The starting design is a 70-residue minibinder with three helices, directed at the replication termination protein of Paenibacillus, or possibly one domain of it. Every structure here is a model, and every effect on binding comes from computation, not experiment.

Target sequence: MAFLIGQRPFIKLYILHILDQRQSYGLEMISEVKRYLKEEGYTPPQSEIYRGLNELVTAGIIETTHRIKKDHNGSTGDFQEIILYKYTIDGRQKAEMFKREVKLELDRCIGMLKQARKDNFK

Starting design: MRRILSRRERRRLLREFLRLALEKARELGIPHGDSEEDANVATMIFNDYVDYYGSTTAEEIVEFFVEVFQ

The predicted pose of the binder on its target:
């Protein structure tokens, strides 16, 4: 039984939080995950964020898609293909099961930490 | 401003990058090998860099790869 939640499930939770709002590309996702966690004094290694992304892809929760970037200049024939992350067809359902599991672990950790504060301080 | 890569150019660049990233990881002791997971992660790093900055050299992308593991 782990003492606290691991960083990988925590990172994956925030990747999914971002994707609940919009499709996103990797550098933006890396930046946003770091922004969410930085306020609490935690800066995850970028490699851990990429490993979290890969785990979500392997689990069939998210996938990559290709988007043609046409509207950056309005000209015909001037394209860039970029890769975005998005939920798969069944991905939100699979993510819900994952999120439920993480929530139970978070609730356990919160309860344990609160009890320690209560028993030992004030 | 960097030009857009064709799909063929992008595939060639990816192949070169993956080879150099393995070599650099071994040289620097980065925890990255030739497993499927490691290749997938390296490919994600490659795609993020190339999508944002456009055409470049494999060596430049390897520099970013090293930064990701620091």
């Amino acid at each position: 039984m782990a003492f606290l939640i691991g960083q990988r499930p925590f990172i994956k939770l925030y990747i999914l939080h971002i994707l609940d709002q919009r499709q996103s590309y990797g550098l933006e996702m890396i930046s946003e995950v770091k922004r969410y966690l930085k306020e609490e004094g935690y800066t995850p290694p970028q490699s851990e964020i990429y490993r979290g992304l890969n785990e979500l892809v392997t689990a069939g929760i998210i996938e990559t898609t290709h988007r043609i970037k046409k509207d950056h200049n309005g000209s015909t024939g001037d394209f860039q293909e970029i890769i975005l992350y998005k939920y798969t067809i069944d991905g939100r359902q699979k993510a819900e099961m994952f999120k439920r599991e993480v929530k139970l672990e978070l609730d356990r950790c919160i309860g344990m930490l609160k009890q320690a504060r209560k028993d030992n301080f004030k | 401003m960097r030009r857009i890569l064709s799909r063929r150019e992008r595939r060639r660049l990816l192949r070169e990058f993956l080879r150099l990233a393995l070599e650099k990881a071994r040289e620097l002791g980065i925890p990255h090998g030739d497993s499927e997971e490691d290749a997938n992660v390296a490919t994600m790093i490659f795609n993020d860099y190339v999508d944002y900055y456009g055409s470049t050299t494999a060596e430049e992308i390897v520099e970013f790869f090293v930064e990701v593991f620091q």

The binder lays its second helix across the target's Tyr50, surrounding that ring with Val41, Met44, Ile45 and Asp48. At one end, the binder's Glu37 and Asp38 form salt bridges with the target's Arg51. At the other, its Asp51 hydrogen-bonds to a target strand at Gln80 and Ile83. The binder's third helix rests against the target's Gln46 and Ser47, while its opening loop reaches the target's Phe79 and Gln80.

Each step makes substitutions in the binder and is compared with the parent sequence, the best design up to that point.

Problem: How does tryptophan in place of Glu37, with lysine in place of Phe69, look for binding?

Solution: Poor; predicted binding deteriorates sharply. Glu37 pairs with the target's Arg51, and Phe69 rests on the target's Ser47. Tryptophan cannot form that salt bridge, and lysine puts a positive charge near the same arginine. Either could hurt, but the variant has no reliable placement to inspect. The starting design remains the parent.

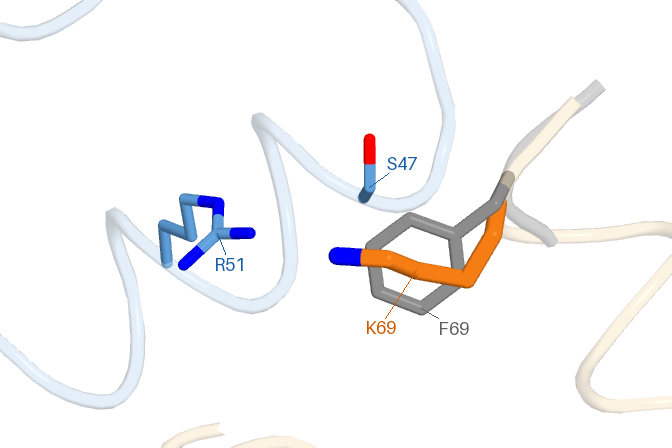
Lysine in place of Phe69, laid onto the parent's pose near the target's Ser47 and Arg51, with the old side chain gray, the new one orange and target residues blue. These views use one predicted model apiece and draw its polar contacts as dashes; the description keeps to bonds found in a majority of the models.

Problem: Do valine in place of Asp48 and tryptophan in place of Tyr52 improve binding, or are they a liability?

Solution: They are a large predicted liability. Asp48 nestles against the target's Gly26 and Leu27 and hydrogen-bonds to its Tyr50, while Tyr52 also leans on that leucine. Valine's side chain cannot make the hydrogen bond, and tryptophan may crowd the neighborhood. The model no longer settles on a binding arrangement, and the pair is dropped.

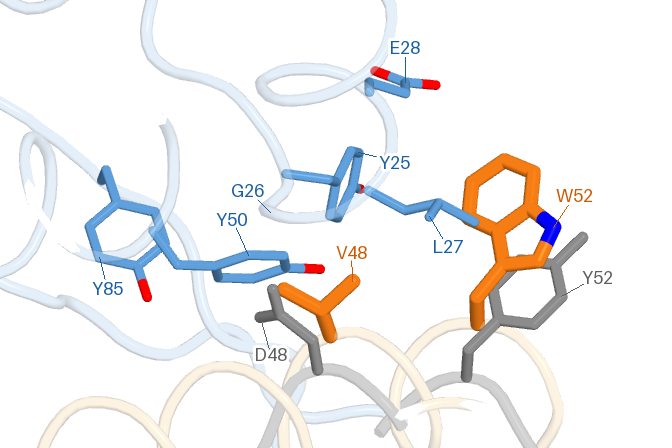
Valine in place of Asp48 and tryptophan in place of Tyr52, with the target's Gly26, Leu27 and Tyr50.

Problem: What is the expected binding outcome of tryptophan in place of Met44 and valine in place of Asp48?

Solution: Probably much diminished binding. Met44 lies among the target's Tyr50, Leu53, Asn54 and Val57, where a flexible, nonpolar chain can follow the surface. A rigid indole may not fit, although the loss of Asp48 could also account for the result. No dependable complex emerges, so the parent stays.

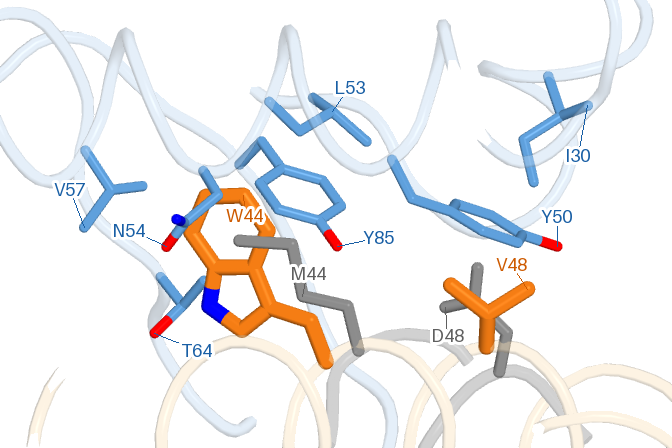
Tryptophan in place of Met44 and valine in place of Asp48, with the target's Tyr50, Leu53, Asn54 and Val57.

Problem: How do asparagine in place of Met44 and methionine in place of Tyr52 look?

Solution: Poor, with a steep fall in predicted binding. Asparagine is short and polar, and presumably cannot cover the greasy patch that Met44 occupies. Methionine at 52 meanwhile removes the ring beside the target's Leu27. The docking becomes uncertain, and neither substitution is kept.

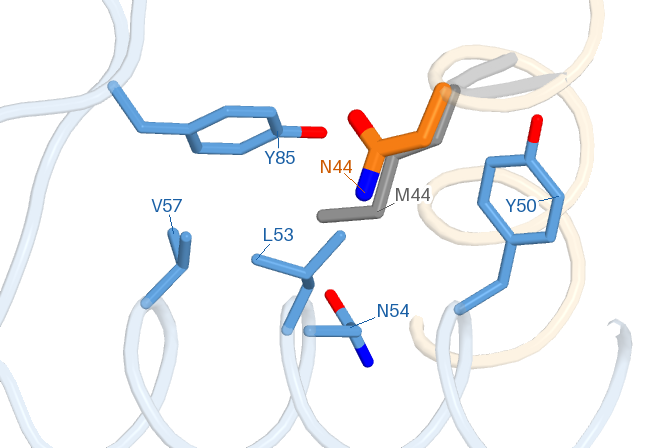
Asparagine in place of Met44, with the target's Tyr50, Leu53, Asn54 and Val57.

Problem: Do tyrosine in place of Asp48 and serine in place of Asp51 help binding or hinder it?

Solution: They hinder it, by prediction. Tyr48 touches the target's Leu27, Ile30 and Tyr50, but lacks aspartate's hydrogen bond to that tyrosine. Ser51 only grazes the strand that Asp51 holds through hydrogen bonds. A new salt bridge from the binder's Arg10 to the target's Glu81 apparently cannot compensate, and the parent is unchanged.

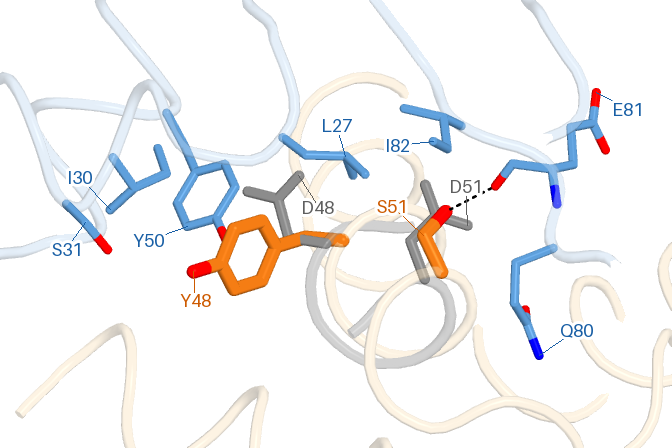
Tyrosine in place of Asp48 and serine in place of Asp51, with the target's Leu27, Ile30, Tyr50, Gln80 and Ile82.

Problem: What should we expect from leucine in place of Asn40 and alanine in place of Met44?

Solution: Probably far weaker binding. Asn40 only brushes the target's Asn54, whereas Met44 is extensively engaged. The likelier culprit is therefore alanine, whose methyl group would leave the target's Leu53 and Val57 uncovered. This stays an inference, since the model cannot position the variant with any assurance. The pair is discarded.

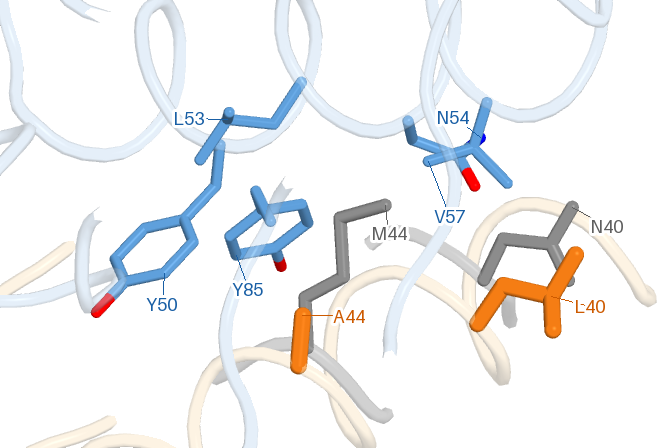
Alanine in place of Met44 and leucine in place of Asn40, with the target's Tyr50, Leu53, Asn54 and Val57.

Problem: How do arginine in place of Leu18 and aspartate in place of Glu60 look for binding?

Solution: Unremarkable, with predicted binding about unchanged. These positions, in the first and third helices, make no lasting contact with the target before or after. That distance from the interface probably explains the tolerance, and the parent stays.

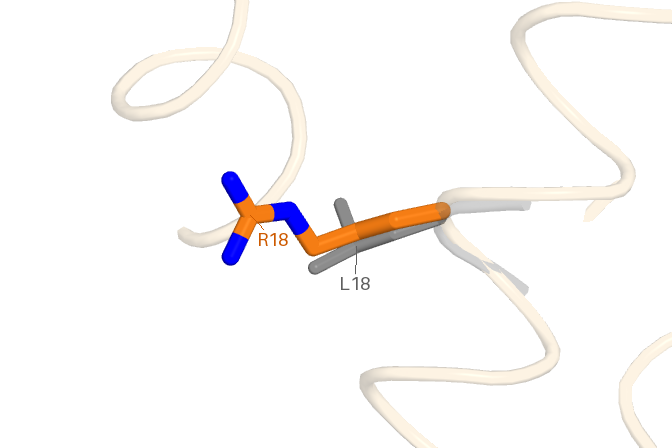
Arginine in place of Leu18, with no target residue near enough to draw.

Problem: Do tryptophan in place of Ile4 and histidine in place of Tyr52 improve binding, or are they a liability?

Solution: They improve predicted binding. In the opening loop, Trp4 keeps isoleucine's contacts with the target's Phe79 and Gln80 and extends to its Asp71. His52 holds on to the target's Leu27 with a smaller ring, although the binder's Phe64 loses touch with that leucine. Broader coverage at 4 or an easier fit at 52 could be responsible. Both enter the new parent sequence.

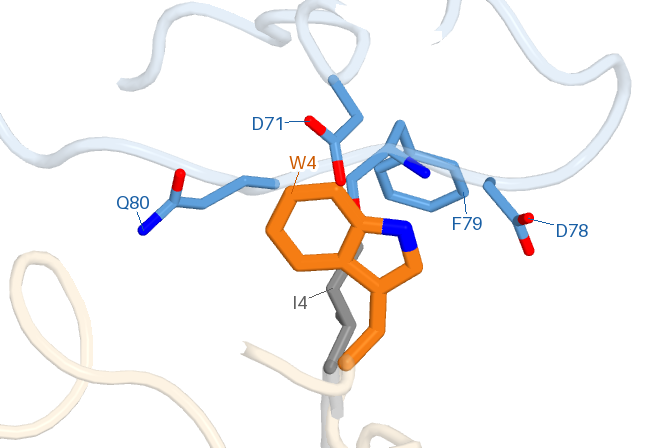
Tryptophan in place of Ile4, with the target's Asp71, Asp78, Phe79 and Gln80.

Problem: What is the expected outcome of aspartate in place of Pro31 and tryptophan in place of Asp48?

Solution: Probably much diminished binding. Pro31, in the loop before the second helix, hydrogen-bonds through its backbone to the target's Arg51. Aspartate could in principle attract arginine, but it gives up the rigidity that may aim this backbone. Tryptophan also puts great bulk where a small acid sits against the target's Gly26. No convincing arrangement is found, and both are rejected.

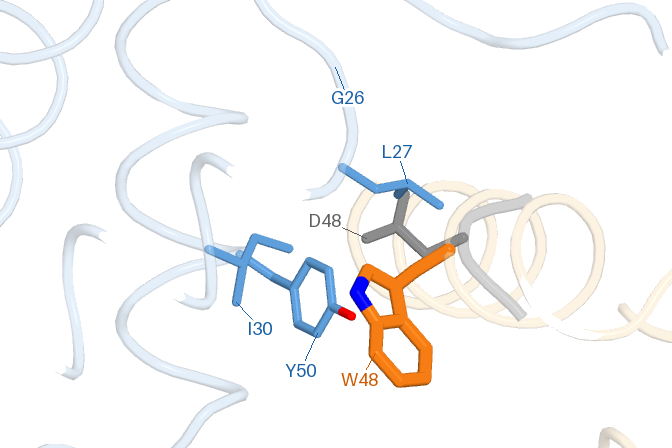
Tryptophan in place of Asp48, with the target's Gly26, Leu27, Ile30 and Tyr50.

Problem: How do glutamate in place of Pro31 and methionine in place of Asp48 look?

Solution: Poor; computed binding drops a long way. Met48 spreads onto the target's Ile30 and Tyr85 but forfeits the hydrogen bond to its Tyr50. Glu31 loses the target's Arg51, although the binder's His32 picks it up. A hydrogen bond from the binder's Asn40 to the target's Asn54 disappears too. Added nonpolar contact seems a weak replacement for well-placed hydrogen bonds here, and the parent stands.

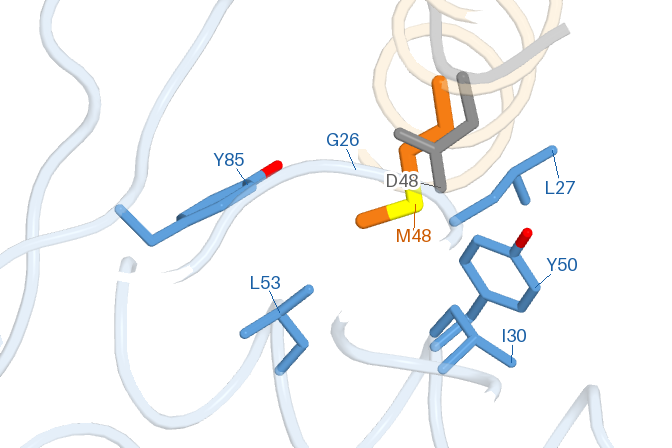
Methionine in place of Asp48, with the target's Gly26, Leu27, Ile30, Tyr50 and Tyr85.

Problem: Are glutamine in place of Arg2 and leucine in place of Val41 an improvement or a liability?

Solution: A liability for predicted binding. Position 2 stays clear of the target, and Leu41 touches the target's Tyr50 and Arg51 just as valine does. Nearby, however, the binder's Pro31 and Asn40 lose their hydrogen bonds to the target's Arg51 and Asn54. The longer leucine may nudge this end of the binder away. Neither substitution goes forward.

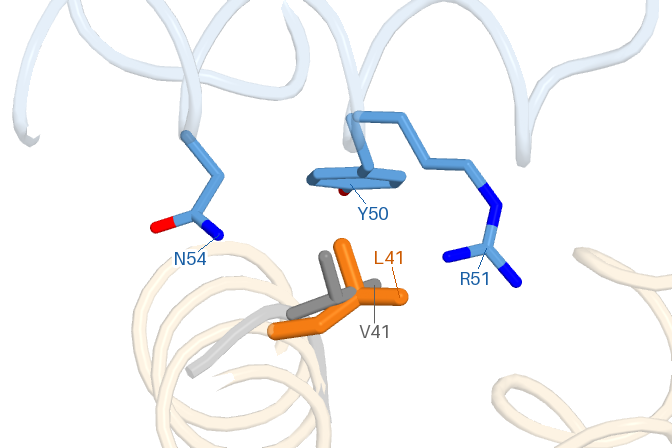
Leucine in place of Val41, with the target's Tyr50, Arg51 and Asn54.

Problem: What is the expected binding outcome of arginine in place of Pro31 and lysine in place of Phe69?

Solution: Probably far weaker binding. Both bring positive charge toward the target's Arg51, while removing the loop's proline and the ring that covers the target's Ser47. Repulsion is plausible, but so are a looser loop and lost packing, and the modelled complex is too uncertain to distinguish them. The parent is retained.

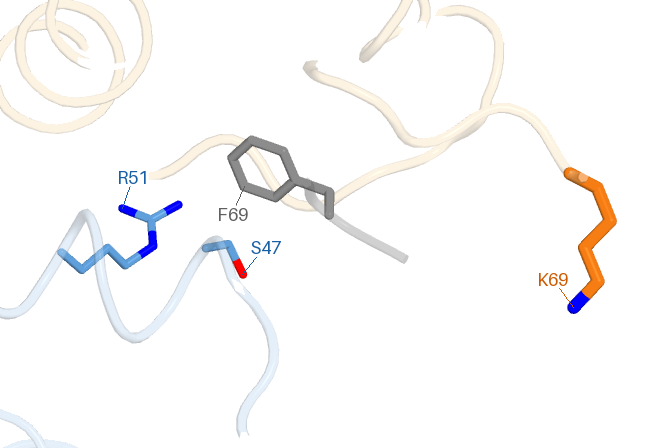
Lysine in place of Phe69, laid onto the parent's pose near the target's Ser47 and Arg51.

Problem: How do valine in place of Trp4 and histidine in place of Val68 look for binding?

Solution: Poor; predicted binding deteriorates. Val4 still reaches the target's Gln80 but loses its Asp71 and Phe79. In the third helix, His68 preserves valine's contacts with the target's Gln46, Ser47 and Tyr50, and adds a hydrogen bond to that serine. The contacts point toward valine being too short at 4, though histidine may carry its own cost. Both are set aside.

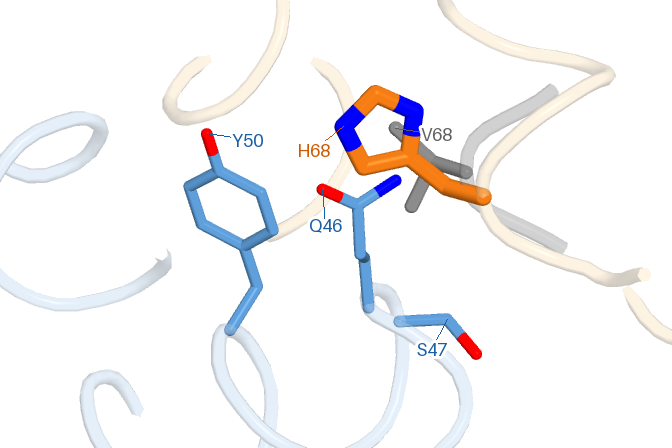
Histidine in place of Val68, with the target's Gln46, Ser47 and Tyr50.

Problem: Do isoleucine in place of Trp4 and aspartate in place of Glu37 improve binding, or are they a liability?

Solution: They improve it, in the model. The restored Ile4 touches the target's Asp71, Asp78, Phe79 and Gln80, so tryptophan is not needed to cover this patch. Glu37 pairs with the target's Arg51 but also lies near its negatively charged Glu55. The shorter Asp37 exchanges both for a hydrogen bond to the target's Asn54, which may relieve repulsion. This variant becomes the parent sequence, with His52 still in place.

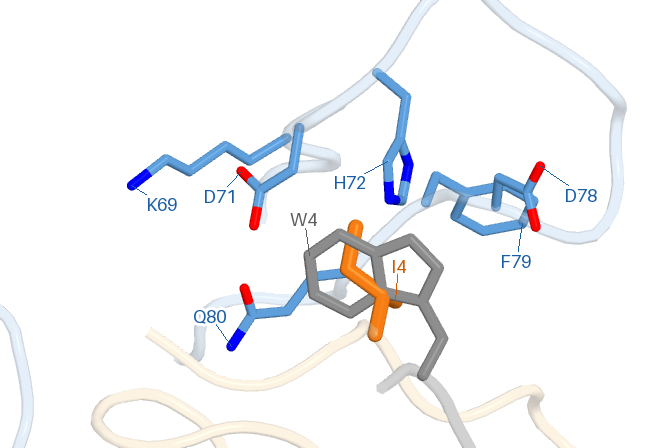
Isoleucine in place of Trp4, with the target's Asp71, Asp78, Phe79 and Gln80.

Problem: What can we expect from phenylalanine in place of His32 and aspartate in place of Glu67?

Solution: Probably improved binding. Neither original residue has a regular partner on the target. Phe32, in the loop, just skims the target's Arg51, and Asp67, in the third helix, just skims its Gln46. Such faint contacts do not explain the gain. Both substitutions join the parent sequence.

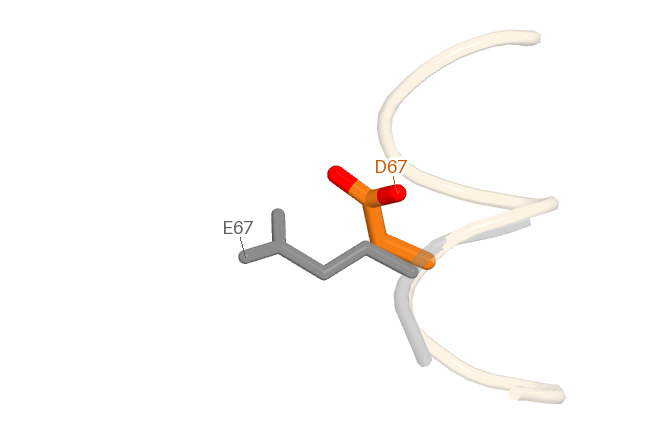
Aspartate in place of Glu67, with no target residue near enough to draw.

Problem: How do histidine in place of Pro31 and valine in place of Asp37 look?

Solution: Poor, with predicted binding greatly reduced. His31 loses the backbone hydrogen bond to the target's Arg51, and Val37 loses the hydrogen bond to its Asn54. The binder's Asp38 and Asn40 also release those same partners, which suggests that these polar contacts support one another. The parent stays.

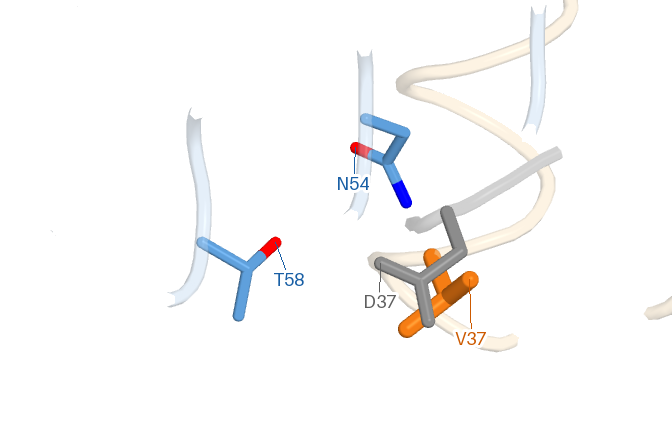
Valine in place of Asp37, with the target's Asn54 and Thr58.

Problem: Do threonine in place of Ser6 and glutamate in place of Met44 help or harm binding?

Solution: They harm predicted binding severely. Position 6, in the opening loop, stays away from the target. Glu44 keeps contact with the target's Asn54 but loses its Tyr50 and Leu53. A carboxylate is costly to strip of water against a nonpolar surface, making it the probable cause. The pair is not kept.

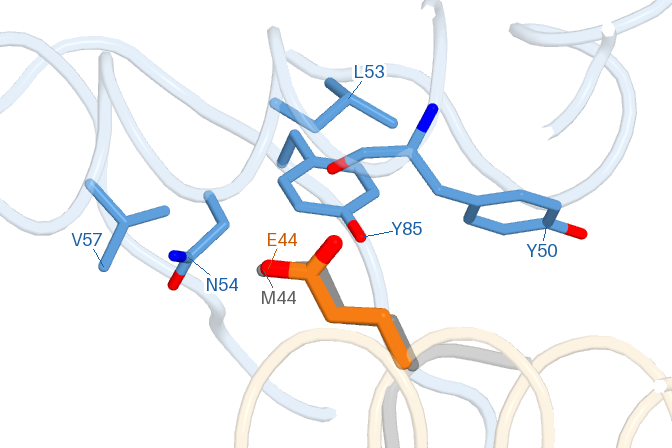
Glutamate in place of Met44, with the target's Tyr50, Leu53, Asn54 and Val57.

Problem: What is the expected binding outcome of aspartate in place of Arg26 and glutamate in place of Asp37?

Solution: Probably much diminished binding. Glu37 regains its salt bridge with the target's Arg51, but gives up the hydrogen bond to its Asn54 and again approaches its Glu55. That fits a preference for the shorter acid. Position 26 has no stable target contact, yet aspartate there could weaken the binder's first helix, so the blame may be shared. The parent is unchanged.

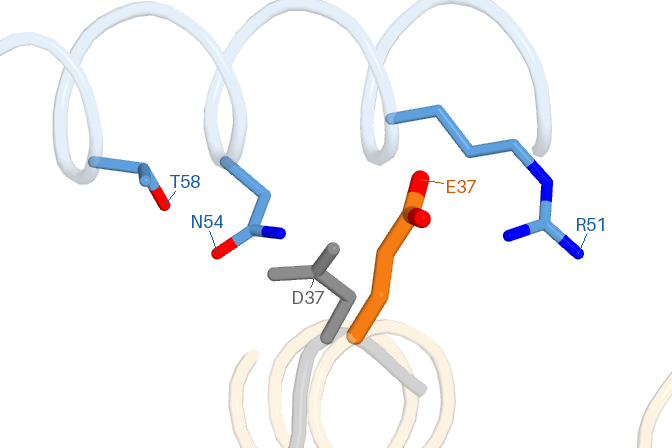
Glutamate in place of Asp37, with the target's Arg51, Asn54 and Thr58.

The best design overall is the one reached by the step that introduces Phe32 and Asp67, and it also carries Asp37 and His52. Its predicted binding is far better than that of the start, and its interface is modelled with confidence.

Final design: MRRILSRRERRRLLREFLRLALEKARELGIPFGDSEDDANVATMIFNDYVDHYGSTTAEEIVEFFVDVFQ

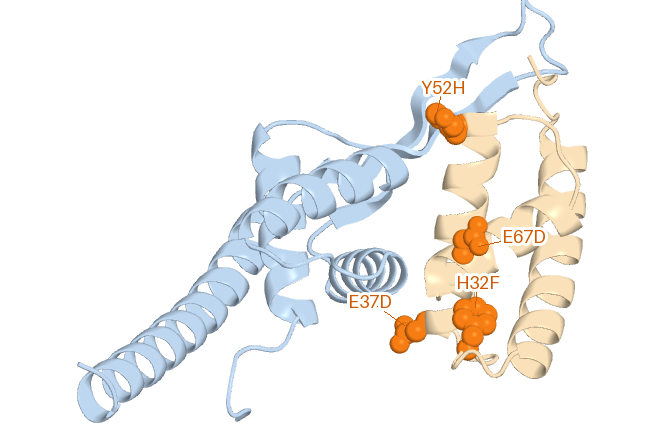
The whole final complex, with the target pale blue, the binder pale orange and side chains that differ from the start as orange spheres.

What does this target want from a binder? Because substitutions come in pairs, the individual preferences are inferences. At the center, the predictions favor a flexible, nonpolar Met44 against the target's Tyr50 and Leu53, with a compact Val41 nearby. They also favor Asp48, which in the final model hydrogen-bonds to the target's Tyr50 and to the backbone of its Gly26 and Leu27. Every variant that replaces Met44 or Asp48 fares worse.

Around the target's Arg51 and Asn54, the predictions favor the binder's rigid Pro31 and its short polar Asp37, Asp38 and Asn40. The favored design also has Asp51 bonding to the target's strand, Ile4 on the target's Phe79, His52 on its Leu27, and nonpolar Val68 and Phe69 over its Ser47. The predictions argue against positive charge near the target's Arg51, a long acid near its Glu55, polar or ill-fitting side chains at binder position 44, and trading the hydrogen bonds at binder position 48 for bulk.